User: What surface does this minibinder cover on its target, the Down syndrome cell adhesion molecule-like protein from Sophophora?

Target: MSYGEFVNVQCTISGGDLPVNITWTLNNKPFEDYLEILTTKRGKRINELTIEAVSAKHAGNYSCIAENRAGVANHTAELKVNG

Starting binder: SSSRPLEIPVIAFRVKRGSEYFYDLSVLVITSEGRRRARFAMVYNEKTGEVEIELLKAEGEFSEEELEEIRDLLRSLA

Computed backbone of the complex, before any changes:
Amino acid sequence: MSYGEFVNVQCTISGGDLPVNITWTLNNKPFEDYLEILTTKRGKRINELTIEAVSAKHAGNYSCIAENRAGVANHTAELKVNG
Amino acid sequence: SSSRPLEIPVIAFRVKRGSEYFYDLSVLVITSEGRRRARFAMVYNEKTGEVEIELLKAEGEFSEEELEEIRDLLRSLA
């Protein structure tokens, strides 16, 4: 992703029994307020992040942590910020 | 009996550049046999409605049928 871009990040869980709870971490920590990241629940299986102007502070490992009655799934992907 | 476990978490990073949405998609497939990961690039052209998907990396073995099922899931995110 390029510095200053509007970035949308979604975590989508296509399987498993409802209800599903979805939360996020950045570098294994909760989002700090200075990051100005907005989170939005979309339906029953999607949690969305909005970053209006991405910068170096937003780079790192985003973990989507999904939980239902059967257990927990933790999926992580790196966001790189260029320039 | 028991609840179905969580299956296919997808993390999608999306930006818009002109008439196109560019996705960087990280897919985790969870089955009773284990966990497998795949990374895709997807481009959605909002003017034509066309979606193109390219597999960038696969960790583990995926059949062509599984890959096409994953592509269908990813297209639904556009």

Reply: It covers a strand edge and the largely hydrophobic strip beside it. The binder's first strand pairs through its backbone with target N8, Q10 and T12, while binder L6, I11 and F13 lie along the strip. The binder's opening loop reaches target G16 and D17. All structures and outcomes here are computed, with no experimental check.

User: What does L6F/F13E do?

Reply: It is expected to hurt badly, and no reliable bound arrangement emerges. Binder L6 originally nestles among target I13, V20, A66 and A73, while F13 lies against target V9, Y62 and L79. A bulkier ring may crowd the first site, and a charge probably suits the second poorly, but either could be responsible.

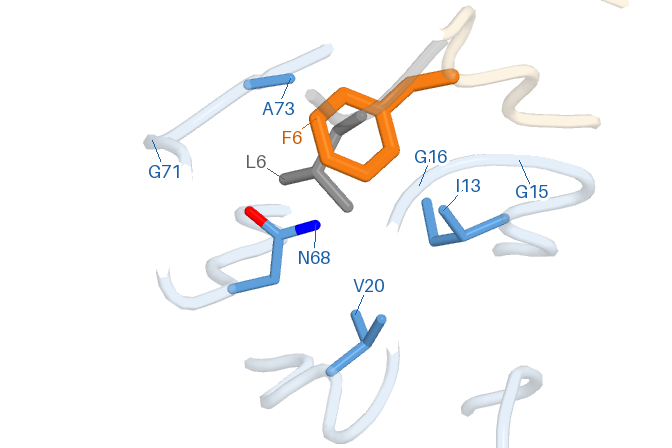
L6F near target I13, V20 and A73, with the old side chain gray, the new one orange and target residues blue. The close-ups each come from a single predicted structure, whose polar contacts are dashed; some don't hold up in repeat predictions, and the text doesn't count them.

User: And R4K/F13W?

Reply: This design is expected to be a much weaker binder than the start. In the opening loop, lysine keeps arginine's backbone hydrogen bonds but loses the salt bridge to target D17. Tryptophan still meets target V9 and Y62 but leaves A77 and E78, suggesting that its larger ring fits less well.

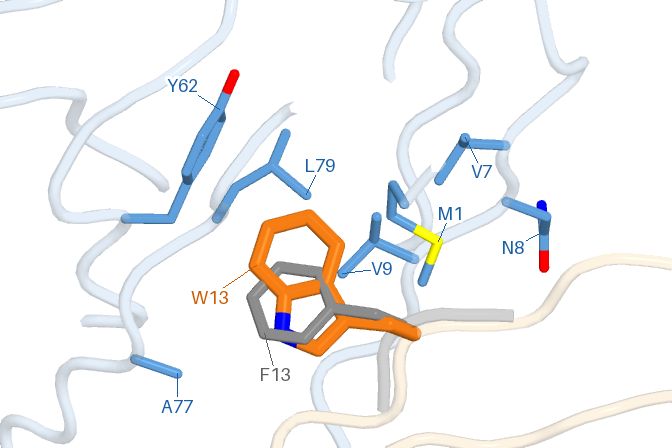
F13W beside target V9, Y62, A77 and L79.

User: How does V15L/R35H fare?

Reply: No real change is expected, so the start remains the best design so far. On the first strand, leucine keeps valine's contact with target M1 but loses E5 and V7. On the third, histidine gives up a faint contact with target V72 and N74. Binder R4's salt bridge also disappears, so these contacts seem dispensable here.

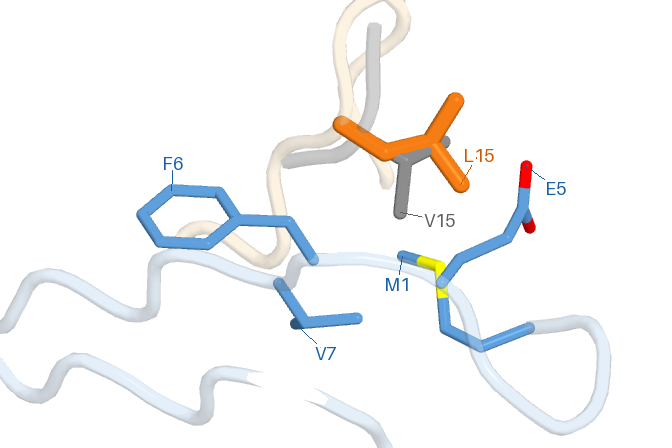
V15L beside target M1, E5 and V7.

User: What about L6K/A12V?

Reply: The pair is computed to be highly unfavorable. Lysine abandons leucine's hydrophobic site, plausibly because burying a charge is costly. Binder residue 12 loses its backbone pairing with target Q10, the binder shifts, and its V10 also unpairs from target T12.

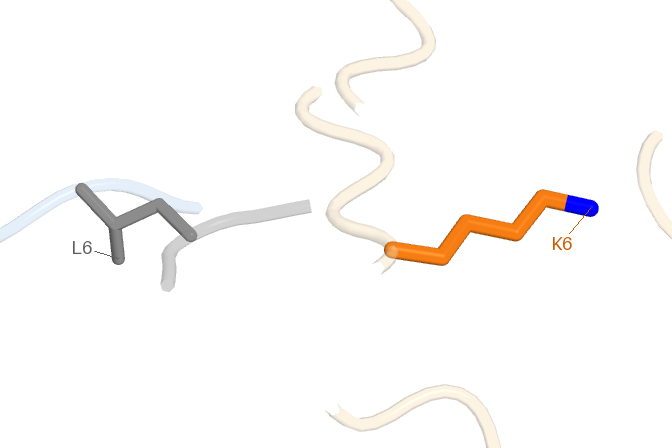
L6K, with the old binder laid onto the new pose and no target residue near enough to draw.

User: What happens with R4E/F13Y?

Reply: Much weaker binding is expected. Glutamate loses arginine's hold on the target loop, perhaps repelled by target D17. Tyrosine keeps most of phenylalanine's neighbors and hydrogen-bonds to the backbone of target A77, but leaves Y62. Its own effect cannot be separated from R4E's.

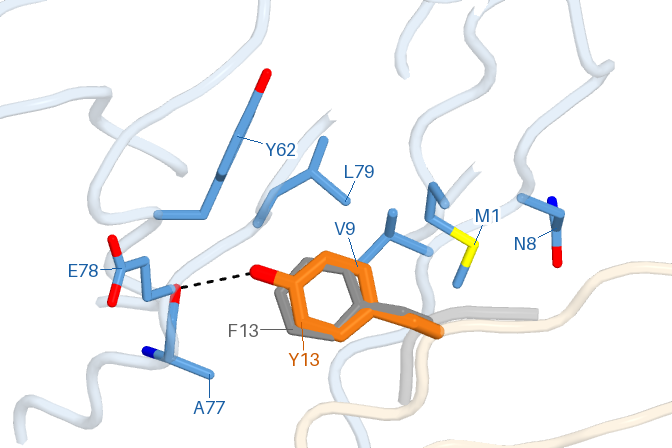
F13Y among target V9, Y62, A77 and L79.

User: And F13S/K16E?

Reply: These substitutions are expected to hurt greatly, leaving the binder's placement uncertain. Binder K16, on the first strand, has no lasting target contact to lose. The likelier cause is serine, which is too small and polar to cover target V9, Y62 and L79 as phenylalanine does.

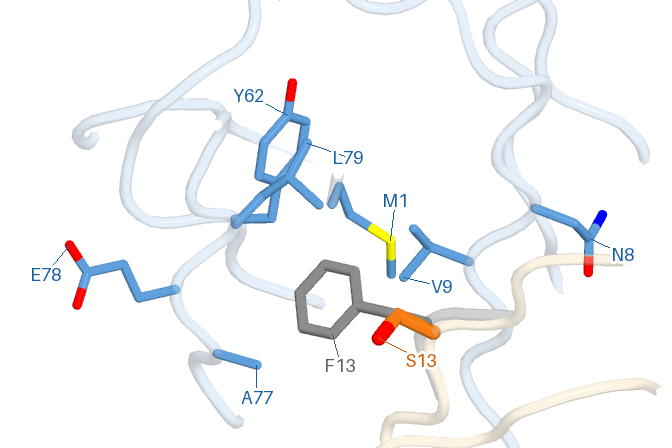
F13S near target V9, Y62 and L79.

User: What does R4Y/P5D do?

Reply: It is computed to be unfavorable. Both loop residues come away from the target, removing binder R4's bonds to target D17 and N68 and binder P5's backbone bond to target G16. Tyrosine cannot form a salt bridge, and replacing proline may loosen the loop.

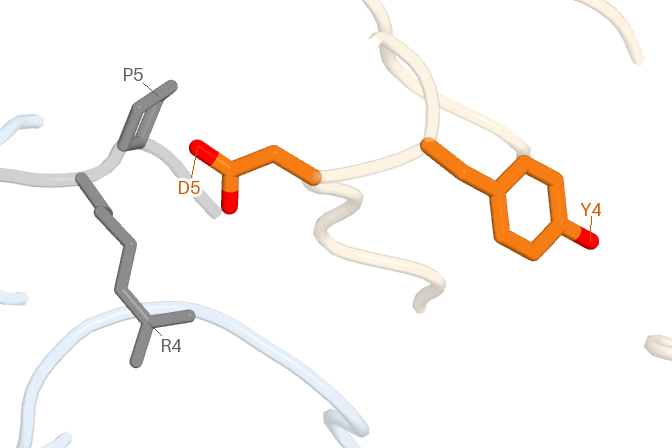
R4Y/P5D, with the old binder laid onto the new pose and no target residue within drawing range.

User: How about E7K/L28I?

Reply: A far weaker binder is expected. The substituted residues' own contacts do not explain it: first-strand residue 7 still touches target G15, and second-strand residue 28 still touches target H75. Elsewhere, binder R4 stops resting against target G16 and D17, and binder P9 leaves target I13.

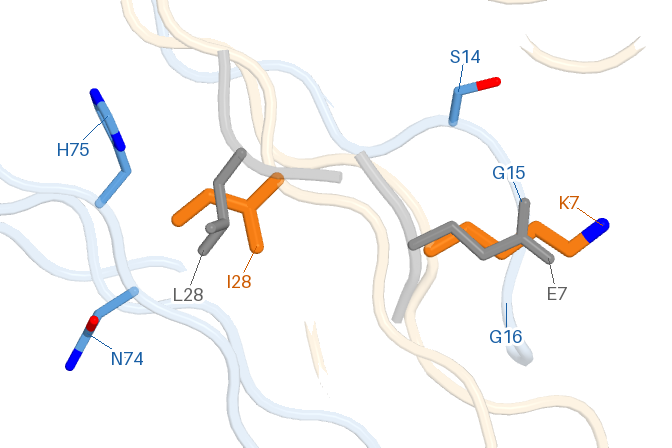
E7K/L28I near target G15 and H75.

User: And S3V/I11M?

Reply: This pair is expected to hurt. Valine trades serine's contact with target A70 for a glancing one with D17, and binder R4 loses its salt bridge. Methionine stays against target W24 and H75 but exchanges C64 for Y62. The branched isoleucine may fill that hollow better, though the loop changes could matter as much.

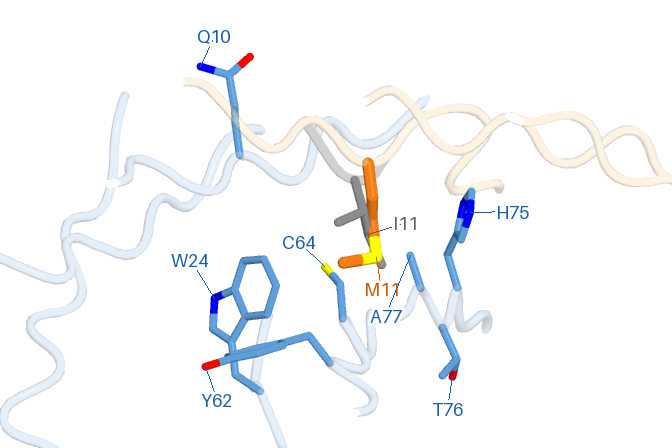
I11M among target W24, Y62, C64 and H75.

User: What comes of I8K/R35E?

Reply: It is computed to be favorable and becomes the best design so far. Lysine, like isoleucine, only grazes target T12 and S14, and glutamate drops arginine's faint contacts. The gain appears next door, where binder E7 forms backbone hydrogen bonds with target S14 and G15. Longer strand pairing may explain the result, though neither substitution can be credited alone.

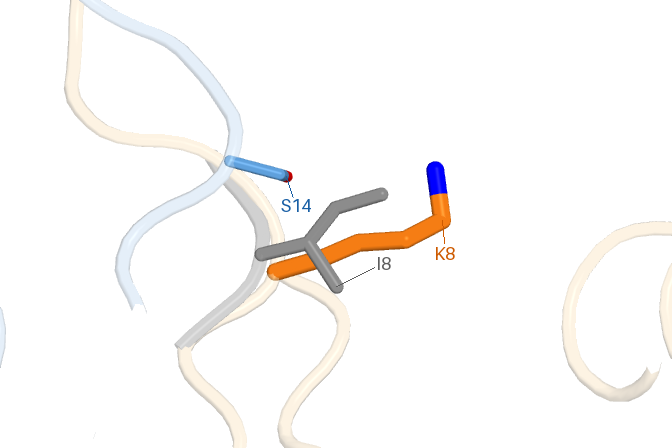
I8K beside target S14.

User: With those carried forward, what about L6Y/Y21W?

Reply: The design is expected to bind much more weakly. Tyrosine keeps only target I13 and A73 from leucine's site, and binder R4 loses its backbone bonds to target D17. Second-strand residue 21 stays off the interface, so a poorly fitting ring at position 6 is the likelier cause.

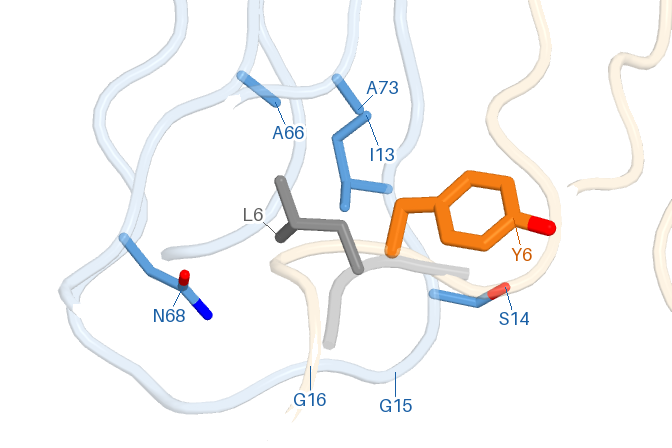
L6Y near target I13, A66, N68 and A73.

User: And P5Y/L28E?

Reply: These substitutions are computed to be unfavorable. Tyrosine touches target A70 but gives up proline's backbone bond to G16. Glutamate adds a hydrogen bond to target H75, yet binder R4's salt bridge and binder E7's pairing with target S14 are lost. Proline may help hold this stretch in shape.

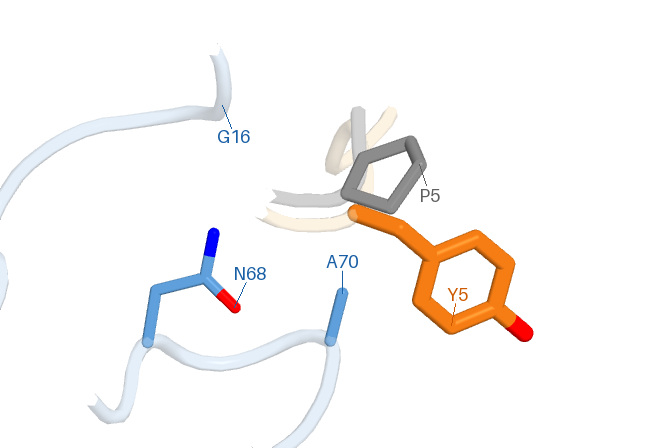
P5Y near target G16, N68 and A70.

User: What does S2P/S3P do?

Reply: It is expected to help, making this the best design so far. At the binder's tip, residue 2 gives up a light touch on target D17, while residue 3 now rests against target R69 as well as A70. Prolines restrict the backbone, which may lower the cost of ordering this loop.

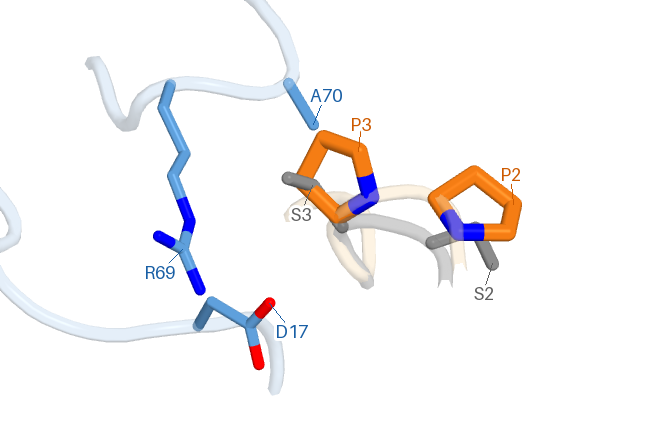
S2P/S3P near target D17, R69 and A70.

User: On that background, how does A12S/F22L fare?

Reply: The computed effect is about neutral, and neither substitution is kept. Serine preserves alanine's backbone pairing with target Q10, and second-strand residue 22 stays away from the target. Binder R17 gains a hydrogen bond to target S2 without evident benefit.

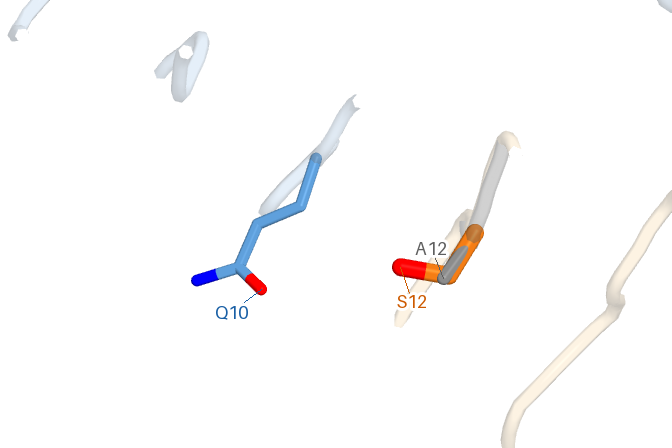
A12S beside target Q10.

User: What about L6V/L73A?

Reply: Considerably weaker binding is expected. Valine reaches the same target residues as leucine, though perhaps less snugly, and binder P5 loses its bond to target G16. On the binder's helix, alanine loses leucine's contact with target S14 and might also weaken the binder's own core.

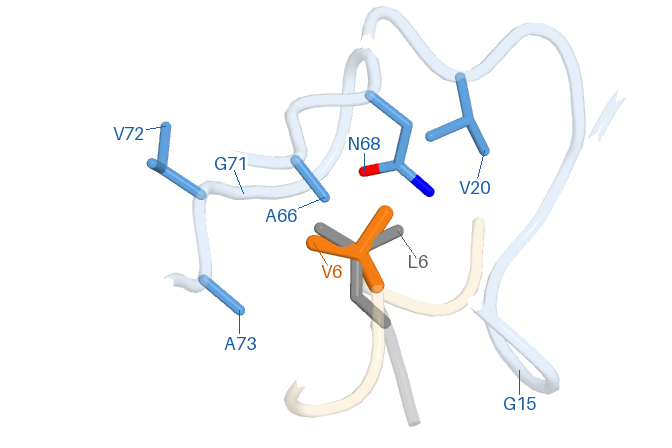
L6V among target V20, A66, N68 and A73.

User: And I11E/R14G?

Reply: The pair is computed to be strongly unfavorable, with no dependable model of the complex. Glutamate would put a charge where isoleucine meets target W24, C64 and A77. Glycine removes the side chain lying against target N8 and probably destabilizes the strand that pairs there.

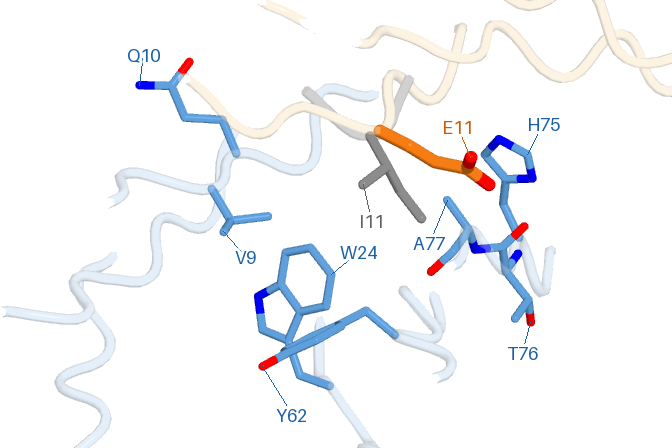
I11E near target W24, H75 and A77, with the variant laid onto the earlier design's pose.

User: How does E7M/A12V turn out?

Reply: It is expected to hurt severely. Methionine gives up glutamate's backbone bonds to target S14 and G15 and turns toward I13 and A73, while binder P3 leaves target R69 and A70. Valine keeps the pairing with target Q10. The rearranged loop is a plausible cause, but both designs containing A12V fare badly, so valine may contribute.

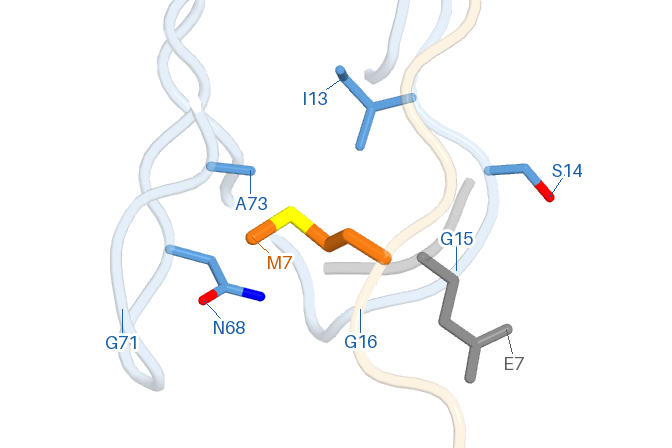
E7M near target I13, S14, G15 and A73.

User: What happens with K8R/R39Y?

Reply: This design is expected to be a weaker binder. Arginine brushes target T12 and S14 as lysine does, but binder E7 loses its bonds to S14. On the third strand, tyrosine loses arginine's hydrogen bond to the backbone of target E78. Either loss could matter.

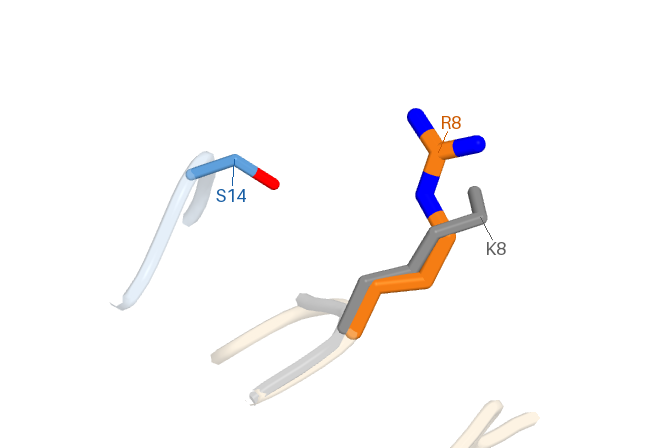
K8R beside target S14.

User: And P9V/V10T?

Reply: The pair is computed to be favorable and is kept. Valine retains proline's contacts with target I13 and H75 and adds C64, while threonine preserves the backbone pairing with target T12. Binder K8 now pairs with target S14 and binder R37 meets target H75, although binder L6 loses some neighbors. Valine suits a strand better than proline does, which may regularize the pairing.

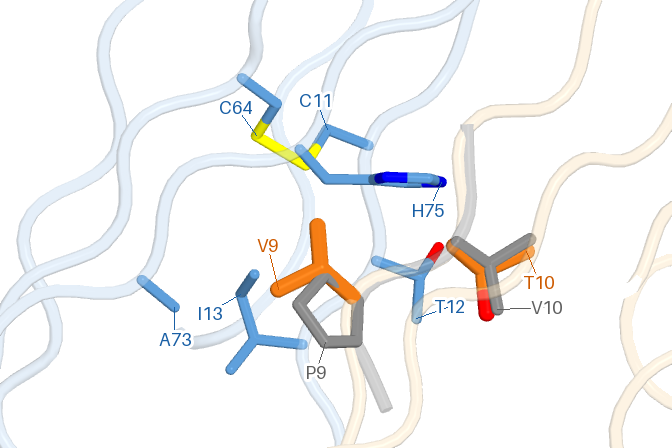
P9V/V10T near target T12, I13, C64 and H75.

User: Which design is best overall?

Reply: The one carrying S2P/S3P/I8K/P9V/V10T/R35E. It is expected to be a much stronger binder than the start, and its interface is predicted with confidence.

Final binder: SPPRPLEKVTIAFRVKRGSEYFYDLSVLVITSEGERRARFAMVYNEKTGEVEIELLKAEGEFSEEELEEIRDLLRSLA

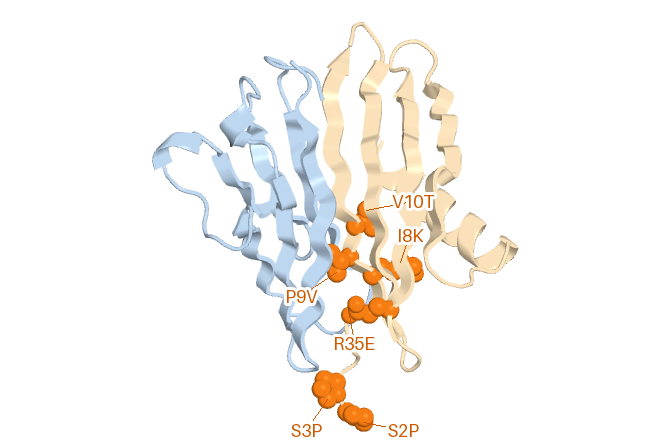
The whole final complex, with the target pale blue, the binder pale orange and side chains that differ from the start as orange spheres.

User: So what does this target want from a binder?

Reply: The predictions favor a strand that pairs along target N8 to S14, using the backbone of binder residues 7, 8, 10, 12 and 14. Beside it they favor hydrophobic side chains of the right size: leucine at 6 against target V20 and A66, valine at 9 against I13 and C64, isoleucine at 11 against W24, and phenylalanine at 13 against V9, Y62 and L79.

In the binder's opening loop, they favor prolines at 2, 3 and 5, with arginine at 4 facing target D17. Glutamate at 7, lysine at 8 and a small residue at 12 accompany the best results, while binder positions 15, 22 and 35 seem more tolerant.

Because the substitutions come in pairs, individual effects remain inferences. Still, the predictions argue against charges at binder positions 6, 11 and 13, aromatic rings at 6, a larger ring or a small polar residue at 13, and changes that pull the opening loop away from target G16 and D17.